# Fitting a minibinder to the helical face of RsbW

How do you grip a surface that is charged in some places and oily in others? The serine-protein kinase RsbW, from Eubacteriales, offers a helical face where arginines, carboxylates and hydrophobic side chains lie together. Covering a hydrocarbon is generally favorable, but taking water away from a charge has a cost, and a binder must balance the two.

The target sequence: MDGNITYDNVALILPMKREYVSTARLTASSVANRIGFNIDEIEDIKVAVAEVCNIILSKVTNGADQYRVCFDIQGNTLRITFTGENIPFDCFKDSLENEYGLYIMKALMDSVELCNNDDSIVMTKKIGE

Our starting minibinder, 88 residues long: PSEEELIKLFEGKSDKEIKEEIEKVVRALAARTGKISEADINEVALDIFLSYRVFARHGRKAGLKEKEILAFLAFLIQLFEKLVEAQL

Folding the sequences together gives this model.
């Protein structure tokens, strides 16, 4: 084990429309399957991704027209980062504390954090968790 | 529909019945605009049901009551309703 950890990146730029949440969900399924997550873990990842998308769509009202979802594959770990220009991620502090979906999302993923001076939401999951 | 109306719609029902009721509600909401295809209606309904199922599984383990679990399902349906209204 000399450091030959596979590292891949898949990025989506999505319109602020409910129709494209399924694109994020399907991409999450494909990436998670490639990493080797089992069926239950894949379902958990898909729901966590969809819930963050739902929160973005429900809370962002300033006319932003798109957001970004990045899937980073680091060996047996999946790191999912949500970002976007003109998205006021500080609105997610309330959602992280008060939304049913975010409470459960922390149960679905190994970590869910508001990172980079509140400029992103980052979730991670490692195989076998 | 209000959160309470949606919770009452699903209270006491099996997962099969909940899936069927989600399909009916999504279809009724989508009909308001006429711009959402039958394939998209079916996909949205399935996505809502799958999210509910995963949330219910973890929520029951965490000690959430049926009303709390159904409040999440109601939230997903109301989010879809809001997005439909934005298209009118």

Every structure and binding outcome here comes from prediction rather than measurement. The binder begins with its third and fourth helices against the target. We compare each step with the baseline, meaning the best design so far, and substitutions are always in the binder.

## Leucine in place of His58, lysine in place of Glu68

This pair is predicted to underperform the baseline, so we leave it behind. His58, on helix 3, hydrogen-bonds to target Asp44 and rests against target Leu108, while Glu68, on helix 4, only grazes target Tyr100. Leucine cannot make that hydrogen bond, but the variant has no reliable placement and we cannot separate the two substitutions.

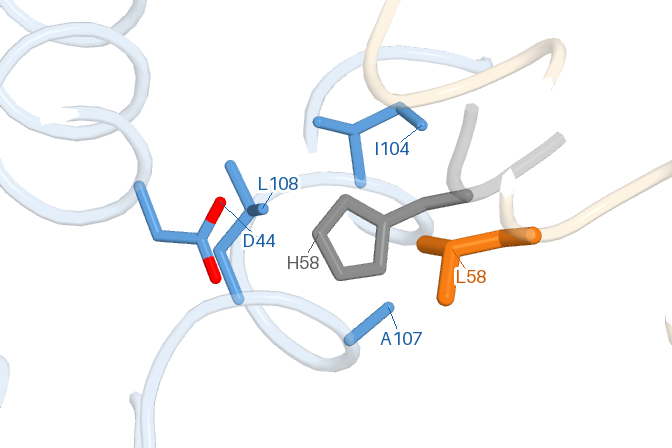
Leucine (orange) in place of His58 (gray), with target Asp44, Ile104, Ala107 and Leu108 in blue. Throughout, dashed lines are the polar contacts of just the one model drawn; only those that persist from model to model count as bonds in the text.

## Lysine in place of Arg57

The predicted call for lysine here is essentially no change in binding. Arg57, on helix 3, forms salt bridges with target Glu43 and Asp44, whereas lysine pairs with target Asp40. This acidic cluster seems to accept either cation. We keep arginine.

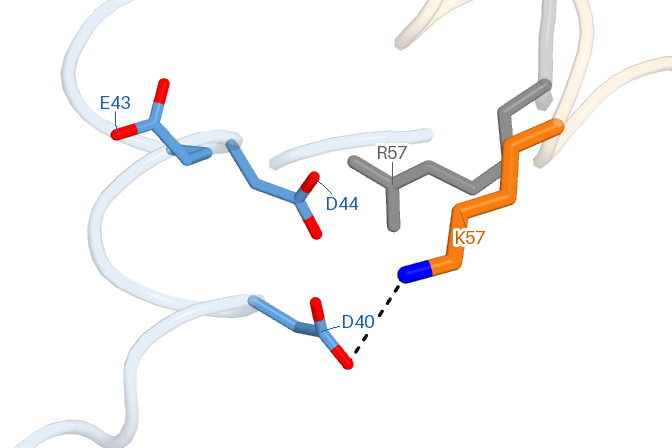
Lysine in place of Arg57, with target Asp40, Glu43 and Asp44.

## Aspartate in place of Phe55

After this substitution, the binder is expected to hold on far more loosely than the baseline. Phe55, on helix 3, lies against target Ile104. The variant cannot be placed with confidence, but a carboxylate is plausibly a poor neighbor for that hydrocarbon. Phenylalanine stays.

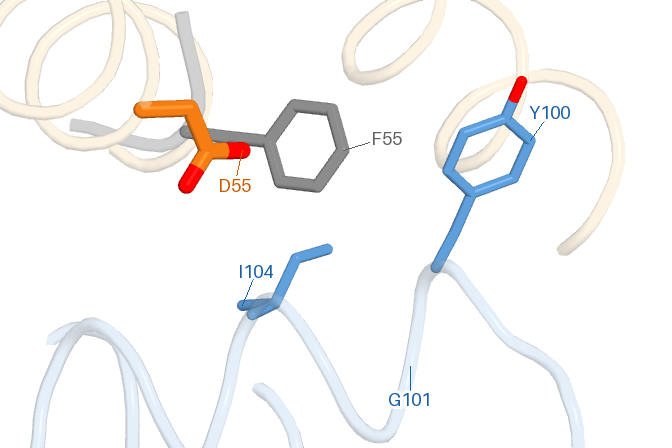
Aspartate in place of Phe55, with target Tyr100, Gly101 and Ile104.

## Tryptophan in place of Asp40, glutamate in place of Leu83

Here the pair raises predicted binding greatly, and both enter the baseline. The binder's Asp40, on helix 3, has no lasting partner, whereas tryptophan lays its broad ring against target Arg18 and Glu19. On helix 4, Leu83 touches target Arg18 and Leu57; glutamate instead forms a salt bridge with that arginine.

The whole binder also shifts. Its Glu43 gains contacts with target Arg18, Arg25 and the Ser22 backbone, while its Ala71 leaves target Tyr100. Added packing and charge pairing may both help, so neither substitution gets sole credit.

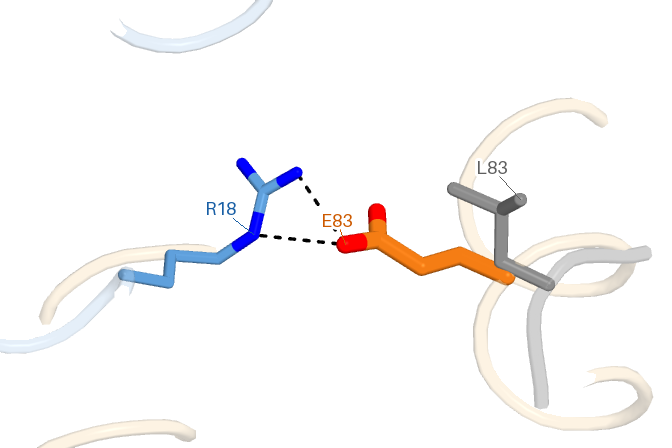
Glutamate in place of Leu83 beside target Arg18, with the old binder laid onto the new pose.

## Lysine in place of Ser51

Per the model, this lysine probably enhances recognition of the target, and we carry it forward. Ser51, on helix 3, scarcely reaches target Val47. Lysine forms a salt bridge with target Glu51 and a hydrogen bond with target Tyr100, suggesting that its length delivers a positive charge where one is useful.

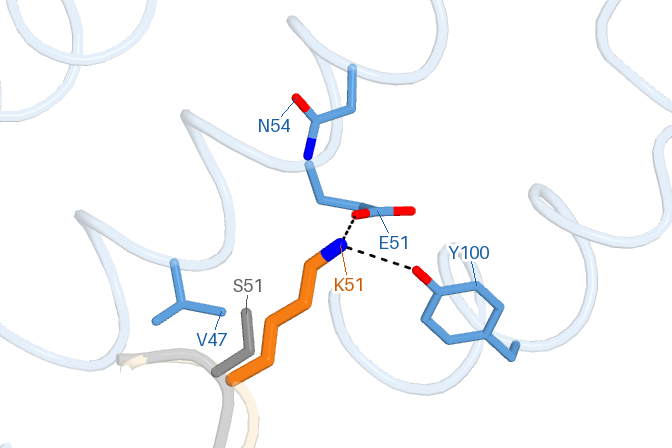
Lysine in place of Ser51, with target Val47, Glu51, Asn54 and Tyr100.

## Leucine in place of Phe75

With leucine here, predicted affinity is maintained. Phe75, on helix 4, leans on target Tyr100, and leucine makes no persistent contact. That meeting of rings apparently contributes little. The baseline is unchanged.

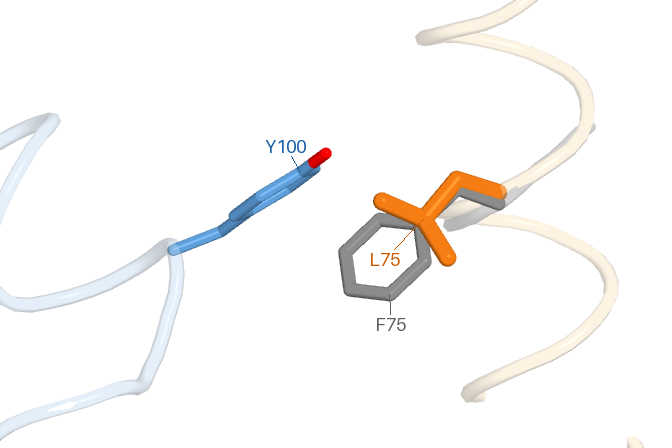
Leucine in place of Phe75, with target Tyr100.

## Valine in place of Phe75

Valine roughly matches the baseline in the prediction. Smaller still, it also gives up the contact with target Tyr100, supporting the idea that this position can do without a ring. We retain Phe75.

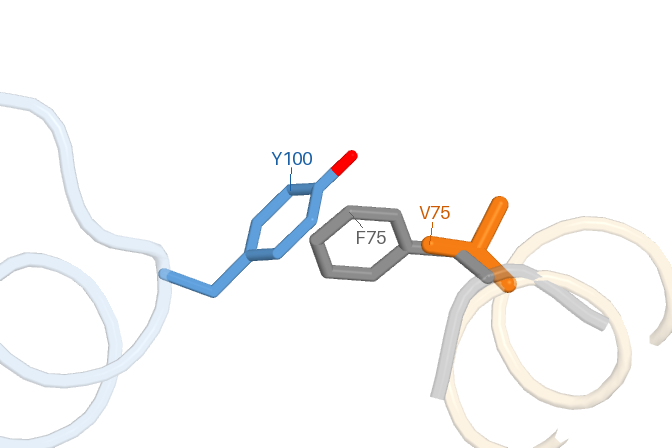
Valine in place of Phe75, with target Tyr100.

## Valine in place of Glu43, proline in place of Phe72

The predicted call for this step is reduced binding, and we keep neither. The binder's Glu43, on helix 3, touches target Arg18 and Val21, hydrogen-bonds to target Ser22 and pairs with target Arg25. Valine merely rests against target Arg18 and Glu19.

On helix 4, Phe72 covers target Tyr100 and Ile104, while proline only brushes the tyrosine and may distort the helix. Binder Phe55 picks up both partners, but other contacts disappear. Either substitution could be responsible.

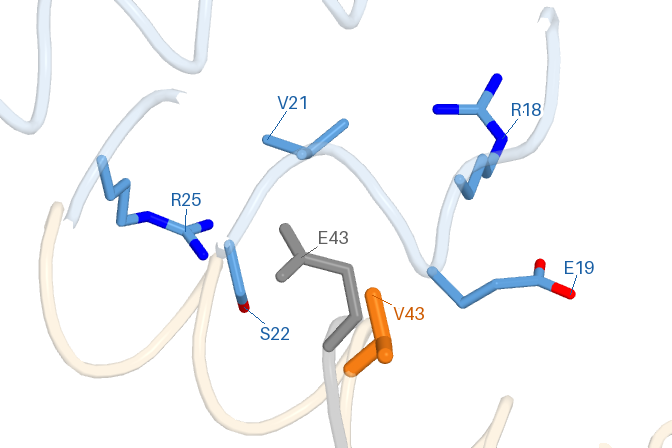
Valine in place of Glu43, with target Arg18, Glu19, Val21, Ser22 and Arg25.

## Phenylalanine in place of Asp47

After this substitution, the modelled binder holds on more loosely, so aspartate stays. Asp47, on helix 3, forms a salt bridge with target Arg25 and a hydrogen bond with target Asn54. Phenylalanine instead settles against target Val47, Ala50 and Glu51, and some contacts with target Arg18 and Glu19 vanish. The new packing seems not to repay those losses.

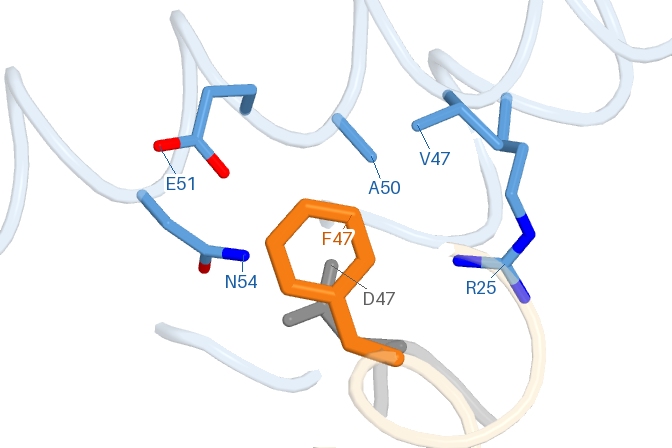
Phenylalanine in place of Asp47, with target Arg25, Val47, Ala50, Glu51 and Asn54.

## Leucine in place of Glu43

Here leucine lowers predicted binding, and we set it aside. It touches target Glu19 but cannot reproduce glutamate's bonds to target Ser22 and Arg25. Binder Ser37 and Trp40 also lose hold of target Glu19. The glutamate's polar network may therefore help seat this whole end of the helix.

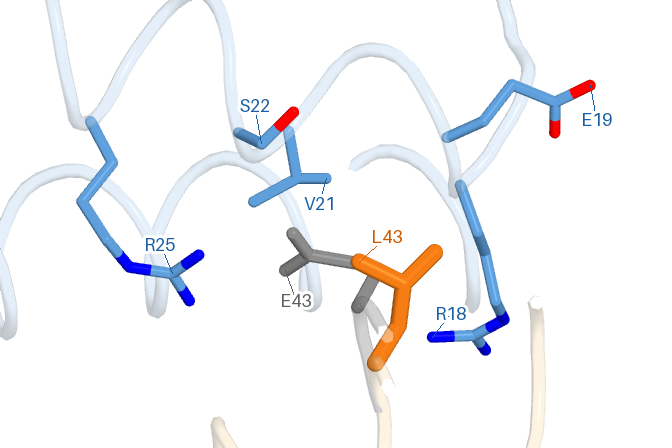
Leucine in place of Glu43, with target Arg18, Glu19, Val21, Ser22 and Arg25.

## Glutamine in place of Val44, methionine in place of Arg53

Per the model, these helix 3 substitutions probably leave recognition intact. Val44 sits against target Arg18, which glutamine only skims, and methionine gives up Arg53's salt bridge to target Glu43. Both contacts look dispensable, although opposing effects could cancel. The baseline stands.

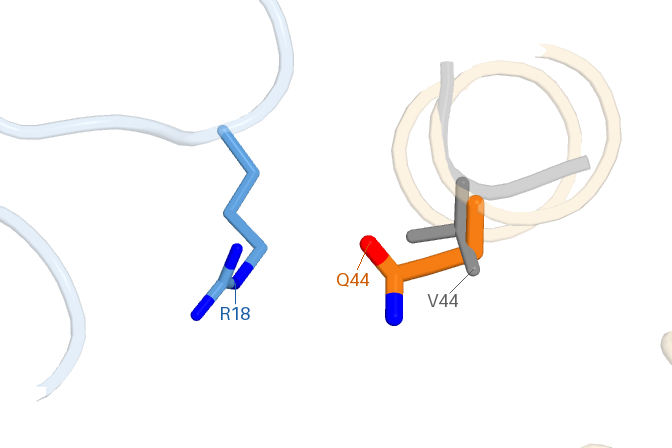
Glutamine in place of Val44, with target Arg18.

## Lysine in place of Leu79

With this lysine, computed affinity stays about level. Leu79, on helix 4, contacts target Tyr100; lysine finds no stable partner, and binder Glu83 loses its salt bridge to target Arg18. Neither interaction appears essential. We keep leucine.

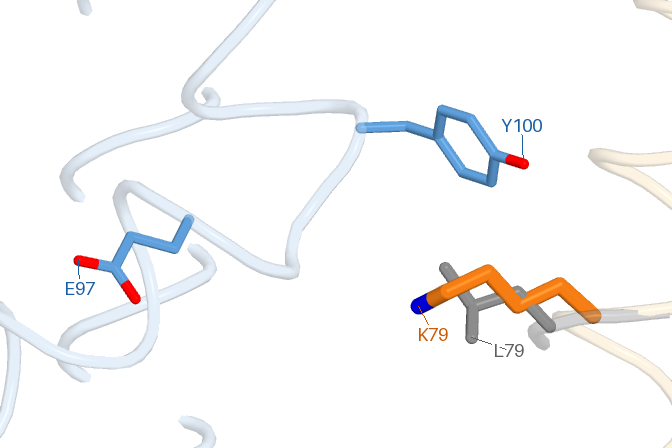
Lysine in place of Leu79, with target Glu97 and Tyr100.

## Tyrosine in place of Ile36

Tyrosine is predicted to outperform the baseline, and we adopt it. This position lies in a loop, where neither side chain makes sustained contact with the target. The contacts do not explain the gain.

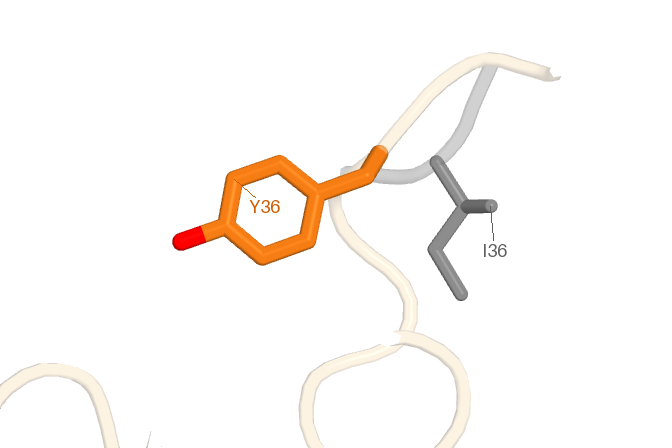
Tyrosine in place of Ile36, with no target residue near enough to be drawn.

## Glutamine in place of Glu43

The predicted call for glutamine is reduced binding. It still touches target Arg18 and Val21 and hydrogen-bonds to target Ser22 and Arg25. However, the salt bridge and the bond to the serine's backbone are gone, as is binder Arg53's packing against the target's own Glu43. Since the shape hardly changes, we can infer that charge matters. Glutamate stays.

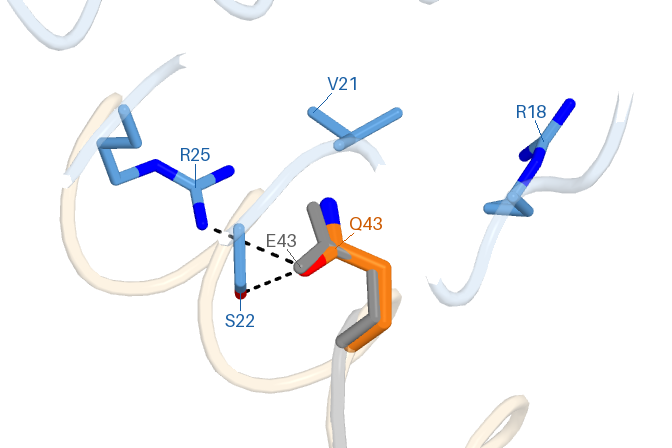
Glutamine in place of Glu43, with target Arg18, Val21, Ser22 and Arg25.

## Aspartate in place of Glu83

After this substitution, the binder is expected to hold on about as tightly as the baseline, which keeps glutamate. The shorter acid loses the salt bridge to target Arg18. This hints that the earlier gain at binder positions 40 and 83 owes little to that bridge.

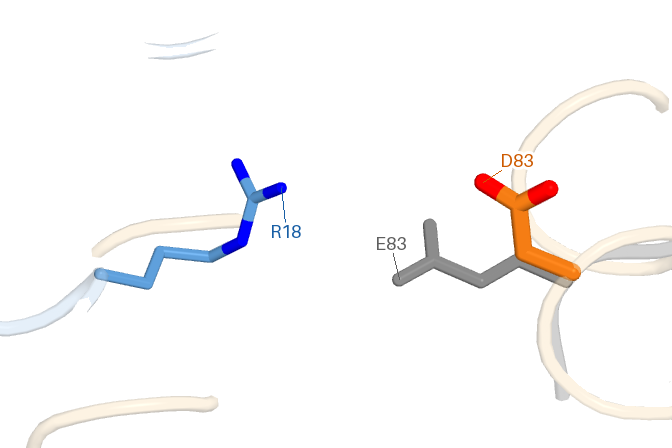
Aspartate in place of Glu83, with target Arg18.

## Proline in place of Asp47

Here proline lowers predicted binding sharply, and we discard it. Although Asp47 sits near the like charge of target Glu51, it bonds to target Arg25 and Asn54. Proline hardly reaches the arginine, and binder Ser37, Ala39 and Trp40 all release target Glu19. Lacking a backbone amide hydrogen, proline may also disrupt helix 3.

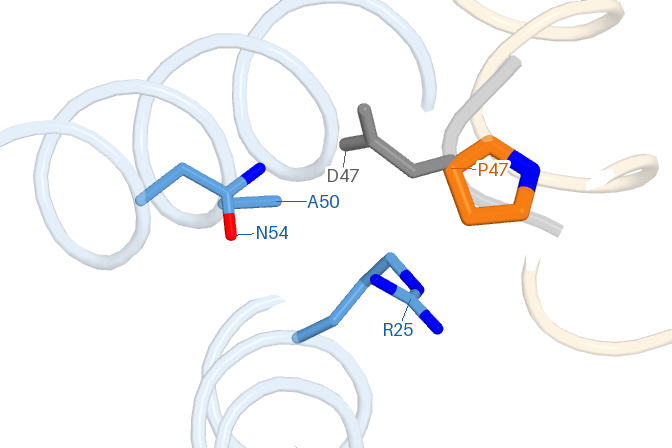
Proline in place of Asp47, with target Arg25, Ala50 and Asn54.

## Asparagine in place of Asp47, arginine in place of Leu76

Per the model, this pair probably impairs recognition severely, so neither is kept. Asparagine trades aspartate's bonds for glancing contacts with target Arg25, Ala50 and Asn54. On helix 4, Leu76 rests on target Tyr100, which arginine scarcely meets. Binder Lys51 and Phe75 lose that tyrosine too. The missing negative charge and disturbed packing could each contribute.

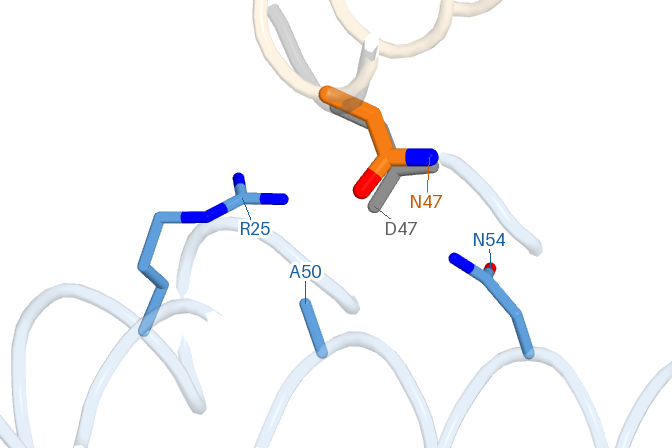
Asparagine in place of Asp47, with target Arg25, Ala50 and Asn54.

## Leucine in place of Val54, valine in place of Phe72

With these two, predicted affinity is much worse, and the baseline stands. Val54, on helix 3, nestles among target Glu43, Val47 and Leu108; leucine keeps only the latter two. Valine at binder position 72 loses the ring's contact with target Tyr100. Hydrogen bonds from binder Lys51 and His58 also disappear. Both substitutions remain hydrophobic, so shape is a likely problem, at either position or both.

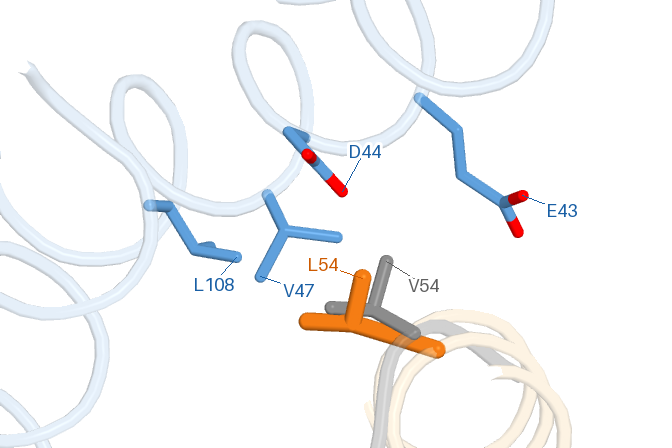
Leucine in place of Val54, with target Glu43, Asp44, Val47 and Leu108.

## Tryptophan in place of Lys51

Tryptophan is predicted to underperform the baseline, so lysine stays. The ring lies against target Val47, Glu51 and Ile104 and hydrogen-bonds to that glutamate, but lysine's salt bridge and its bond to target Tyr100 are lost. A flexible cation seems to suit this spot better than aromatic bulk.

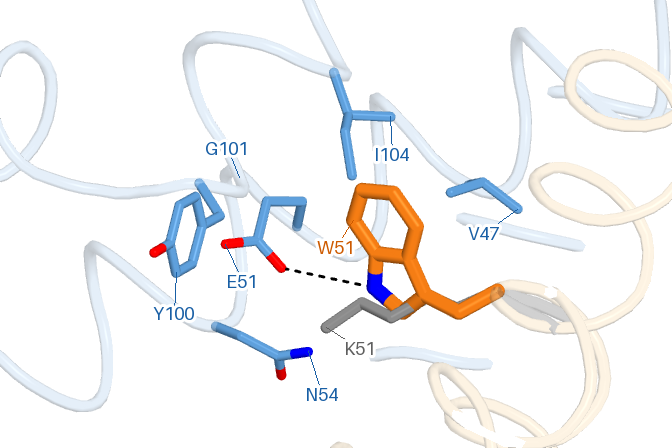
Tryptophan in place of Lys51, with target Val47, Glu51, Tyr100 and Ile104.

## The resulting design

The best design overall: PSEEELIKLFEGKSDKEIKEEIEKVVRALAARTGKYSEAWINEVALDIFLKYRVFARHGRKAGLKEKEILAFLAFLIQLFEKEVEAQL

It carries tyrosine in place of Ile36, tryptophan in place of Asp40, lysine in place of Ser51 and glutamate in place of Leu83. It is predicted to bind far better than the start, with a confidently modelled interface.

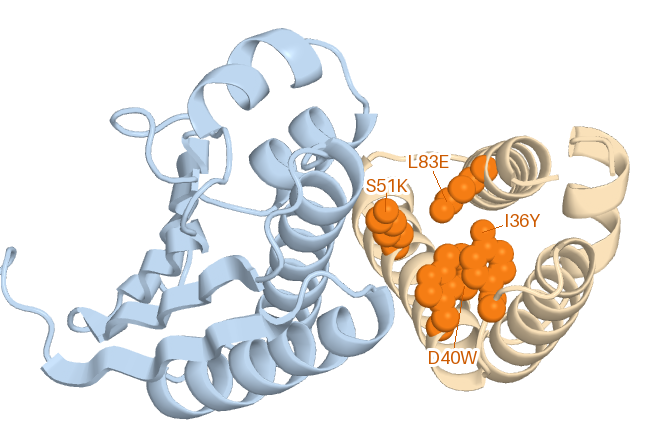
The whole final complex, with the target pale blue, the binder pale orange and side chains that differ from the start as orange spheres.

## What this target wants from a binder

The predictions favor a helix 3 whose charges complement the target's. That means binder Glu43 and Asp47 facing target Arg25, Lys51 reaching target Glu51 and Tyr100, and arginine or lysine at binder position 57 beside the acidic cluster.

They also favor keeping hydrophobic Phe55 in the binder. Its compact Val54, hydrogen-bonding His58, aromatic Trp40 and Phe72, and nonpolar Leu76 look worth preserving, though that evidence comes from paired substitutions. Binder Tyr36 is favored for reasons unexplained, while positions 44, 53, 75, 79 and 83 tolerate the alternatives tried on their final residues.

What the predictions discourage in the binder is neutralizing the acids at 43 and 47, putting an acid at 55, placing proline in the contact helices, and trading the salt bridges at 47 or 51 for aromatic bulk.